The target was the anti-sigma factor antagonist from Finegoldia.

Target sequence: MQLNYDIVTKDEIIVRVQGDLDINTCDEFRDDLLEEYNKNPKDIRIEATDLSFIDSTGLGALIKVYNEIKDNNHKIYIDNIKKHVNKVFTITEMDKIFVIKEI

Starting binder sequence: SPSPEEKEAAEELKVYADQLRELAFKIDNEILIQFIVDALLMIKEAIESGKSARVVSLIRELVEMLRDPGLSDKEKRRRAREIKRRLEAILAQ

Co-folded model of the target and the binder:
Amino acid sequence: MQLNYDIVTKDEIIVRVQGDLDINTCDEFRDDLLEEYNKNPKDIRIEATDLSFIDSTGLGALIKVYNEIKDNNHKIYIDNIKKHVNKVFTITEMDKIFVIKEI
Amino acid sequence: SPSPEEKEAAEELKVYADQLRELAFKIDNEILIQFIVDALLMIKEAIESGKSARVVSLIRELVEMLRDPGLSDKEKRRRAREIKRRLEAILAQ
Repeated sequence: MQLNYDIVTKDEIIVRVQGDLDINTCDEFRDDLLEEYNKNPKDIRIEATDLSFIDSTGLGALIKVYNEIKDNNHKIYIDNIKKHVNKVFTITEMDKIFVIKEI
Repeated sequence: SPSPEEKEAAEELKVYADQLRELAFKIDNEILIQFIVDALLMIKEAIESGKSARVVSLIRELVEMLRDPGLSDKEKRRRAREIKRRLEAILAQ
């Protein structure tokens, strides 16, 4: 399974994602996102319209990113996430730390 | 309907789930965070399938192990992997 994404920084770090965020893709995604954050510390906004799947490894990577940015009072926003993809957040109650908008 | 034992175990699991979520925000090791997320998913499955009494001691062990400052991250990962394997076996039945 593949993940494609681009990262563009303006007033926020905007990440447009397509595909699957799982064990095969999460390490590179996390590292690239944190590399951009360290250069330009800002809120992170994930555009998730085309995010097809996320599992515990993907959520773990997002929690790691959050743990690196929270002390700067920055947040992770997830826009347009599909309901079935959002289940890993709601079941684990980790949606209380991310600002999530479902499609 | 669930037995008193199953109901009590489910309530214990909800308390452990709260503790696991708190740990996820204090632990700097992503692999340990991943095991926490896996555990949260398995807690939900256990409660929904009436298997709380069968898993509660393993979840307690996981929480206690993750909080043990005397264990290295390497040893914590080894033990978490074994606990996860045992949880998966129970839930697959």

All structures and binding outcomes described here were computed predictions, and none was measured experimentally.

Trial 1 tested R21Y/D28N/E30K/L40I. Binder R21 had formed a salt bridge with target E93, hydrogen-bonded to the T92 backbone and rested against M94. Binder D28 and E30 had contacted target K64, and binder L40 had touched target T92. Predicted affinity worsened sharply from the starting design. No reliable pose emerged, although removing charged partners of target E93 and K64 may have contributed.

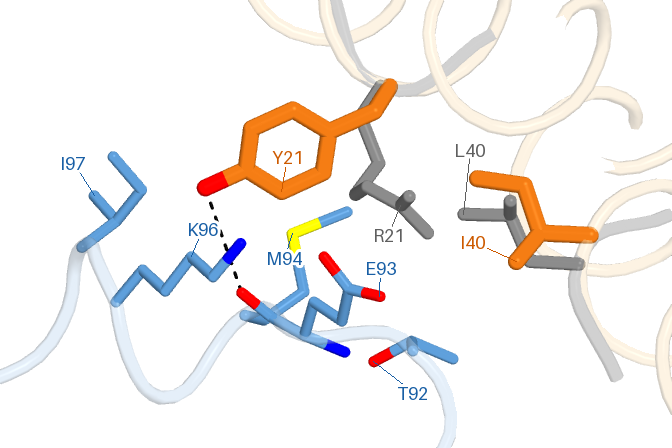
R21Y and L40I near target T92, E93 and M94, with old side chains gray, new ones orange and target residues blue. Here and below, any dashes link polar atoms that lie close in one sampled model; the text counts only contacts that most of the models share.

Trial 2 introduced R21F/A24V/R54E/S57E. Binder R21 had paired with target E93 and binder A24 had made a backbone hydrogen bond to target N67, while the other two had no stable contact. The mutations rendered the binder far less potent in predicted binding. The phenylalanine lay against target E93, M94 and I97 without arginine's polar bonds, and the valine reached target I63, which binder F25 no longer touched. Either change could have been costly.

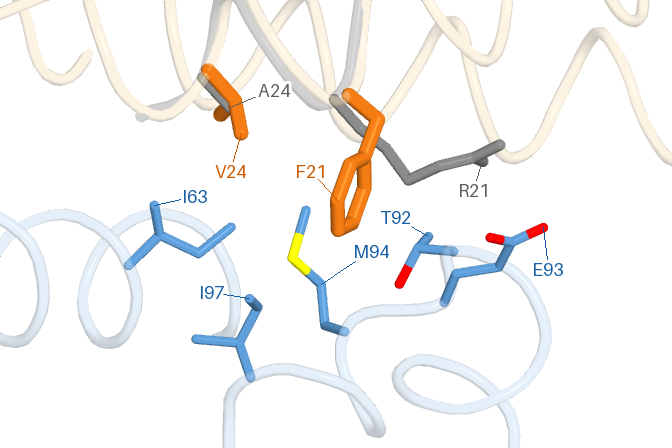
R21F and A24V with target I63, E93, M94 and I97.

Trial 3 made R21N alone, replacing the arginine that spanned target T92, E93 and M94. Benchmarked against the starting design, the variant ranked far lower for predicted binding. Asparagine kept the bond to the T92 backbone but lost the salt bridge and packing, suggesting that arginine's charge and reach mattered.

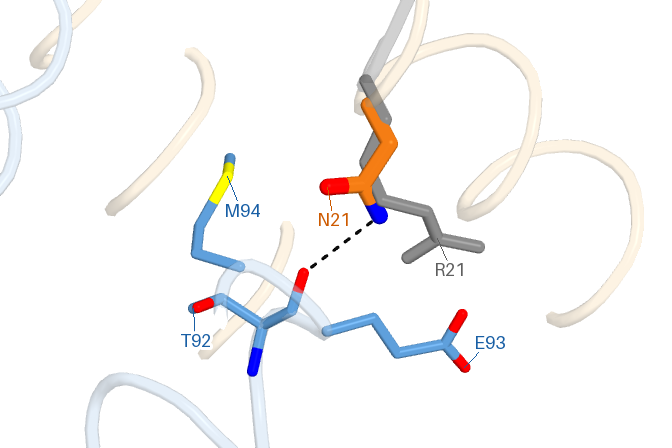
R21N with target T92, E93 and M94.

Trial 4 tested A24N/I27T/E30F/I33N. The first two residues had lain by target N67, the glutamate on target K64, and the isoleucine on target G60 and I63. The modelled binder was likely much looser than the starting design. Its pose shifted, bringing the phenylalanine onto target I23 and T57 while binder N33 only grazed target S56. Losing the hydrophobic isoleucine may have helped unseat it.

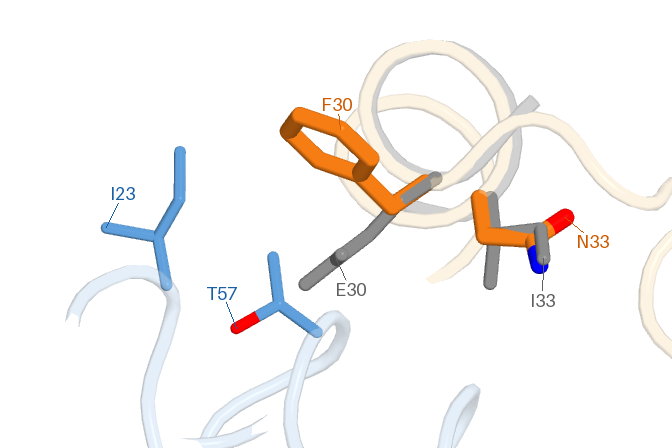
E30F and I33N with target I23 and T57, the old binder superimposed on the new pose.

Trial 5 made Q34M in the binder's second helix, where glutamine had rested on target T57. The model expected binding to hold, and the mutation was not kept. Methionine touched target S56 as well, apparently to little benefit.

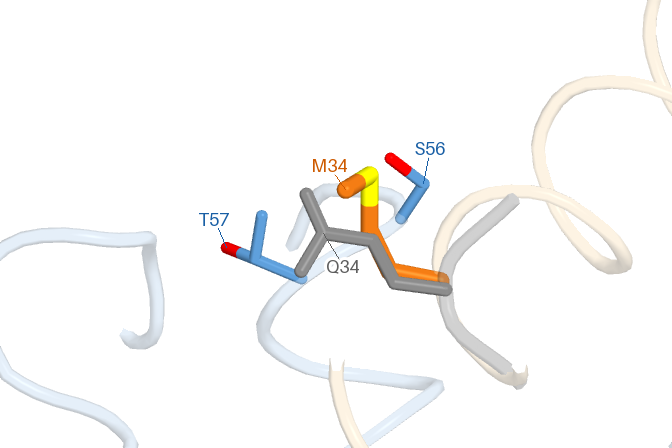
Q34M with target S56 and T57.

Trial 6 made Q34L at the same contact with target T57. The variant's predicted affinity sank far below that of the starting design. Leucine also touched target S56 and T57, while binder D28 lost its backbone hydrogen bond to target K64. The branched side chain may have fitted less easily than methionine, but the local contacts did not explain the difference.

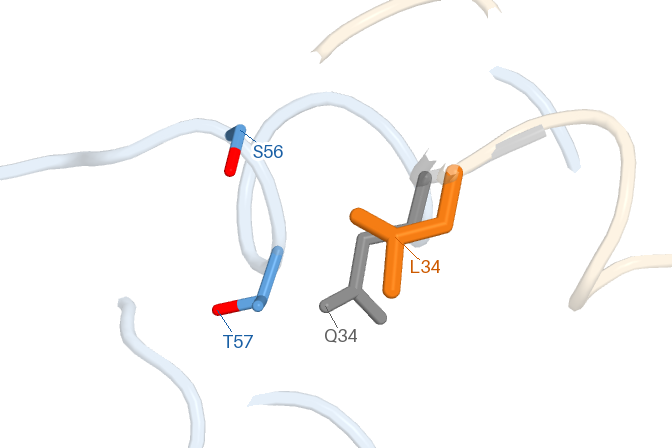
Q34L with target S56 and T57.

Trial 7 combined R21N/E30A/Q34R/L40Y, at residues that had contacted target E93, K64, T57 and T92, respectively. Predicted affinity worsened greatly. The binder could not be placed with confidence, and R21N, already damaging alone, may have been sufficient cause.

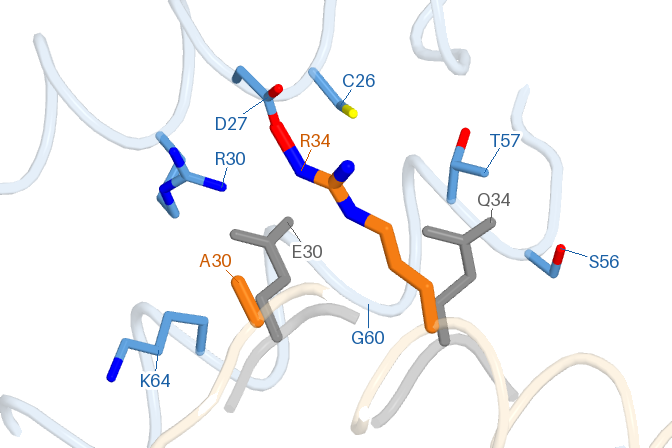
Q34R and E30A near target D27, R30, T57 and K64.

Trial 8 made F25L in the binder's first helix. Phenylalanine had lain against target I63, Y66, M94 and I97, with a backbone hydrogen bond to K70. The mutation rendered the binder more potent in predicted binding and was carried forward. Leucine kept the contacts with target Y66, I97 and K70, and binder L40 now reached target M94. The smaller hydrophobic side chain may have let the helices settle better against the target.

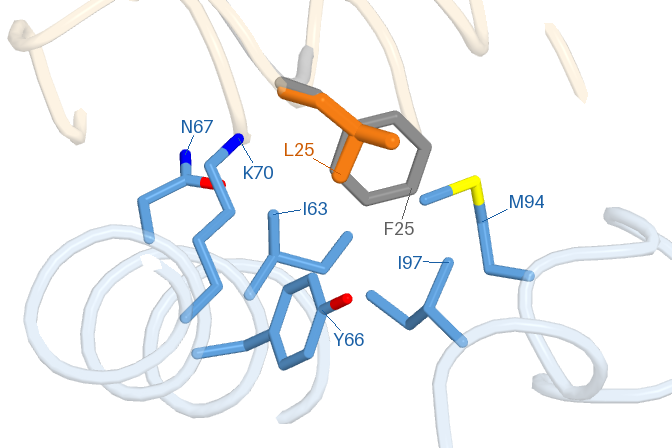
F25L with target I63, Y66, K70, M94 and I97.

Trial 9 made I33R in the second helix, where isoleucine now covered target G60, I63 and K64. Against the best design so far, the variant ranked far lower for predicted binding. Arginine touched the same residues, but binder A24, L25 and D28 lost their existing backbone hydrogen bonds, although L25 gained contacts with target N67 and M94. A long, positive side chain probably suited neither the nonpolar patch nor the adjacent lysine.

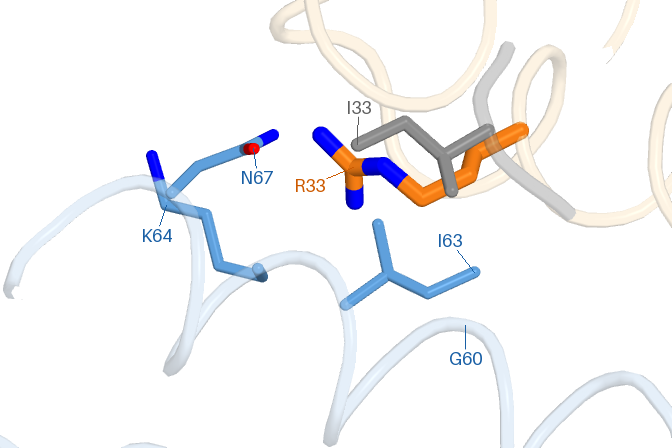
I33R with target G60, I63, K64 and N67.

Trial 10 tested I27M/E30V/Q34S/D73N. Binder I27 had grazed target N67, binder Q34 had rested on target T57, and binder D73 had no stable contact. In the best design so far, binder E30 touched target A61 and K64 and formed a salt bridge with target R30, but lay near the like-charged target D27. The modelled binder was likely tighter, and all four mutations were kept. The methionine made a backbone hydrogen bond to target N67, the valine lay against target R30 and K64, and the serine stayed on target T57. The new bond and relief of charge repulsion may have outweighed the lost salt bridge, though no mutation could be credited individually.

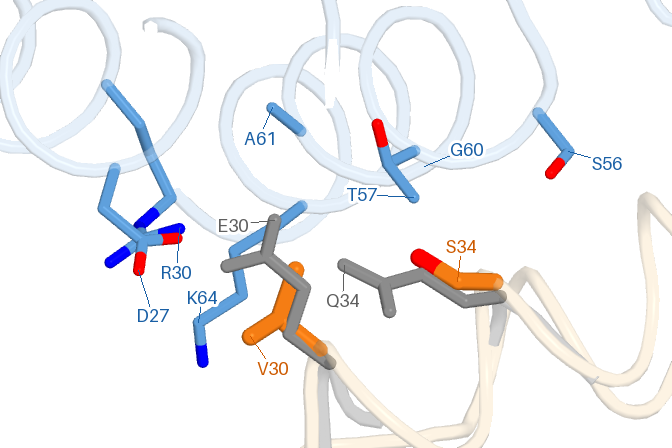
E30V and Q34S with target D27, R30, T57 and K64.

Trial 11 made K44G, removing a second-helix side chain that had leaned on target I91. The model expected binding to hold, and lysine was retained. Glycine made no stable contact, suggesting that this packing contributed little.

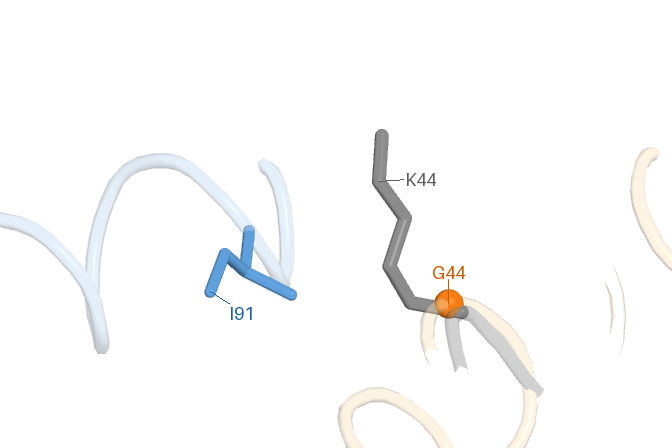
K44G with target I91.

Trial 12 introduced A24I/K26Q/L40A/L41F. The alanine had bonded to target N67, the lysine had no stable contact, and the leucines together had covered target V88, I91, T92 and M94. Predicted affinity sank far below that of the best design so far. The new isoleucine reached target I63 and M94, but binder A40 lost target M94, binder F41 lost target T92, and binder R21 lost its backbone bond to that threonine. Redistributing bulk probably spoiled the fit here.

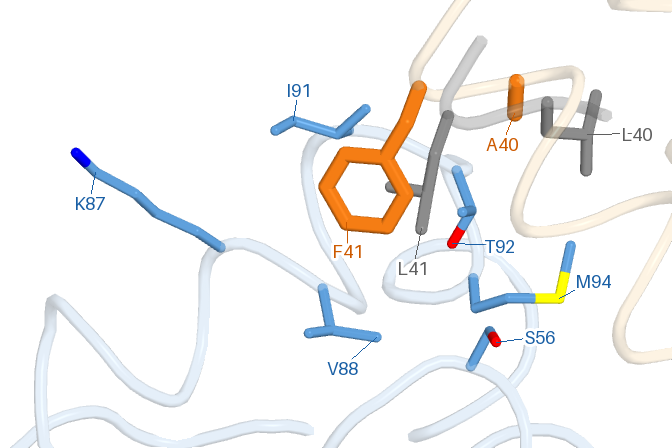
L41F and L40A with target V88, I91, T92 and M94.

Trial 13 made S34A, where serine had touched target T57. Predicted affinity was maintained, and serine stayed. Alanine made the same contact, so the hydroxyl appeared dispensable.

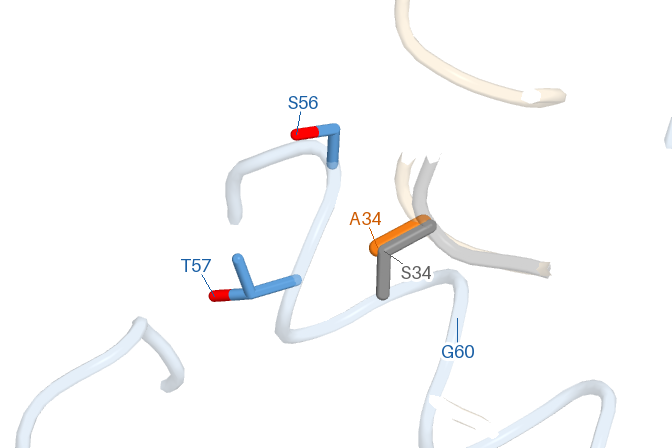
S34A with target S56, T57 and G60.

Trial 14 tested R21L/K26N/I33M/K44R. Binder K26 had no stable partner, while the other three had engaged target E93, the G60 patch and I91, respectively. The mutations left the binder far less potent in predicted binding. The leucine met target M94 and I97 without polar bonds, the methionine did not contact target G60, and binder D28 lost its backbone bond to target K64. Losing binder R21 was again a plausible contributor.

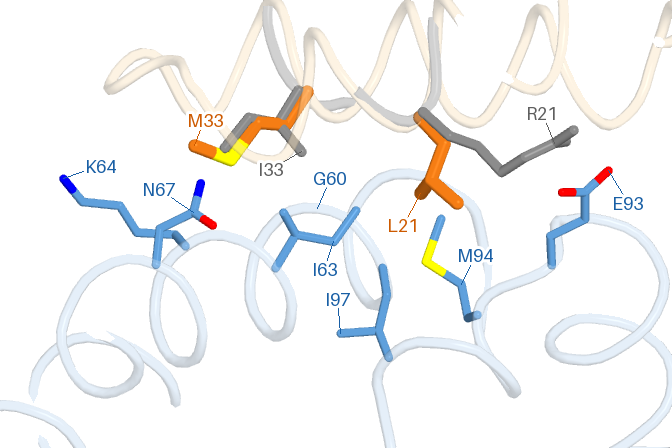
I33M and R21L with target G60, I63, K64, E93 and M94.

Trial 15 combined M27D/D28M/D38S/L40A. The two loop residues had bonded to target N67 and K64, binder D38 had hydrogen-bonded to target S56, and binder L40 had covered target T92 and M94. Benchmarked against the best design so far, the variant ranked far lower for predicted binding. The new aspartate took over the salt bridge to target K64 and the serine kept the bond to target S56, but the alanine fell short of target M94. Binder D18 also approached the like-charged target E93. Poorer packing and repulsion may both have contributed.

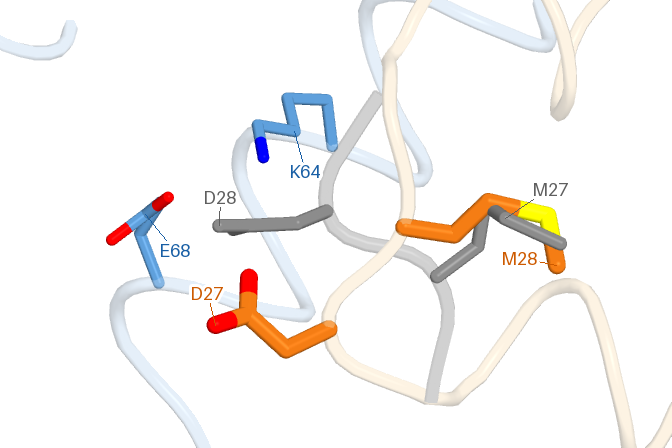
D28M and M27D with target K64 and E68.

Trial 16 introduced R21Q/S34Q/V37K/L40F. Binder V37 had sat against target S56 and L59, and the other three had contacted target E93, T57 and T92, respectively. The modelled binder was likely far looser than the best design so far. No dependable pose was found; possible causes included removing the arginine and placing a charge against hydrophobic target L59.

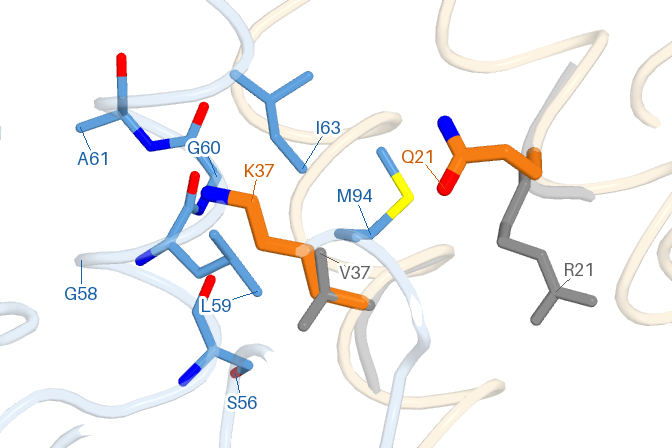
R21Q and V37K near target S56, L59 and M94, the variant superimposed on the earlier design's pose.

Trial 17 made L40T, where leucine had bridged target T92 and M94. The model expected binding to fall. Threonine only brushed T92 and no longer reached M94, while binder D18 came near target E93. The shorter, more polar side chain probably left this site underfilled.

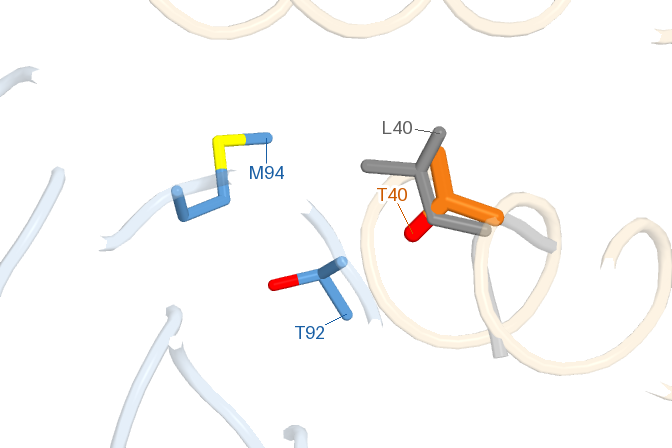
L40T with target T92 and M94.

Trial 18 tested R21E/L25D/D28S/L41Q. The charged residues had paired with target E93 and K64, and the leucines had covered the target patches around Y66 and V88. Predicted affinity sank far below that of the best design so far. The pose was uncertain, but a negative charge facing target E93 and polar groups on hydrophobic surfaces were plausible causes.

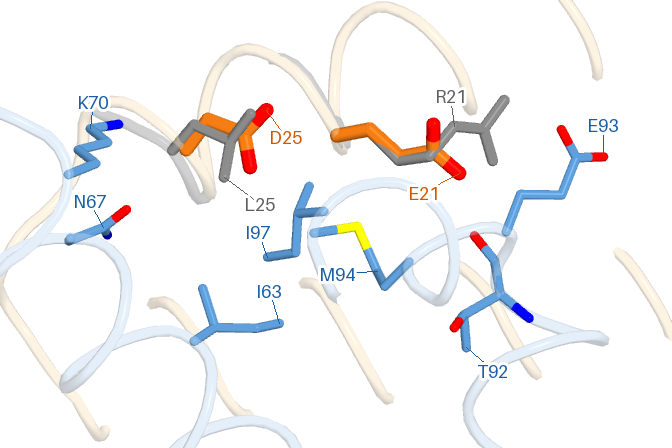
L25D and R21E near target K70, E93, M94 and I97, the variant superimposed on the earlier design's pose.

The best design overall came from trial 10 and carried F25L/I27M/E30V/Q34S/D73N. It ranked far above the starting design for predicted binding, with a confidently modelled interface.

Final binder sequence: SPSPEEKEAAEELKVYADQLRELALKMDNVILISFIVDALLMIKEAIESGKSARVVSLIRELVEMLRDPGLSNKEKRRRAREIKRRLEAILAQ

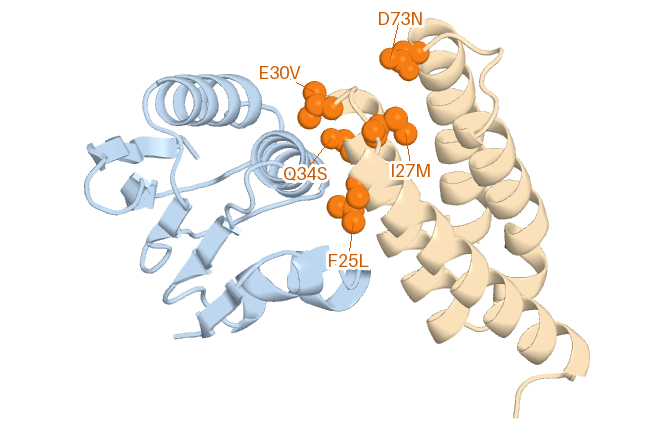
The final complex, with the target pale blue, the binder pale orange and side chains that differ from the start as orange spheres.

The predictions favored medium-sized hydrophobic side chains bordered by polar bonds. Single mutations supported arginine at binder position 21 against target E93, leucine over phenylalanine at 25 against target Y66 and I97, isoleucine at 33 over target G60 and I63, and leucine at 40 against target T92 and M94. Binder V37 and L41 extended the packing, and binder D28 and D38 bonded to target K64 and S56, though none was tested alone. Binder M27 and V30 were favored only as part of a group. Position 44 tolerated glycine, and position 34 accepted serine, alanine, glutamine or methionine. The predictions argued against replacing binder R21, putting a charged or polar residue at 33, shortening the side chain at 40, or placing leucine at 34.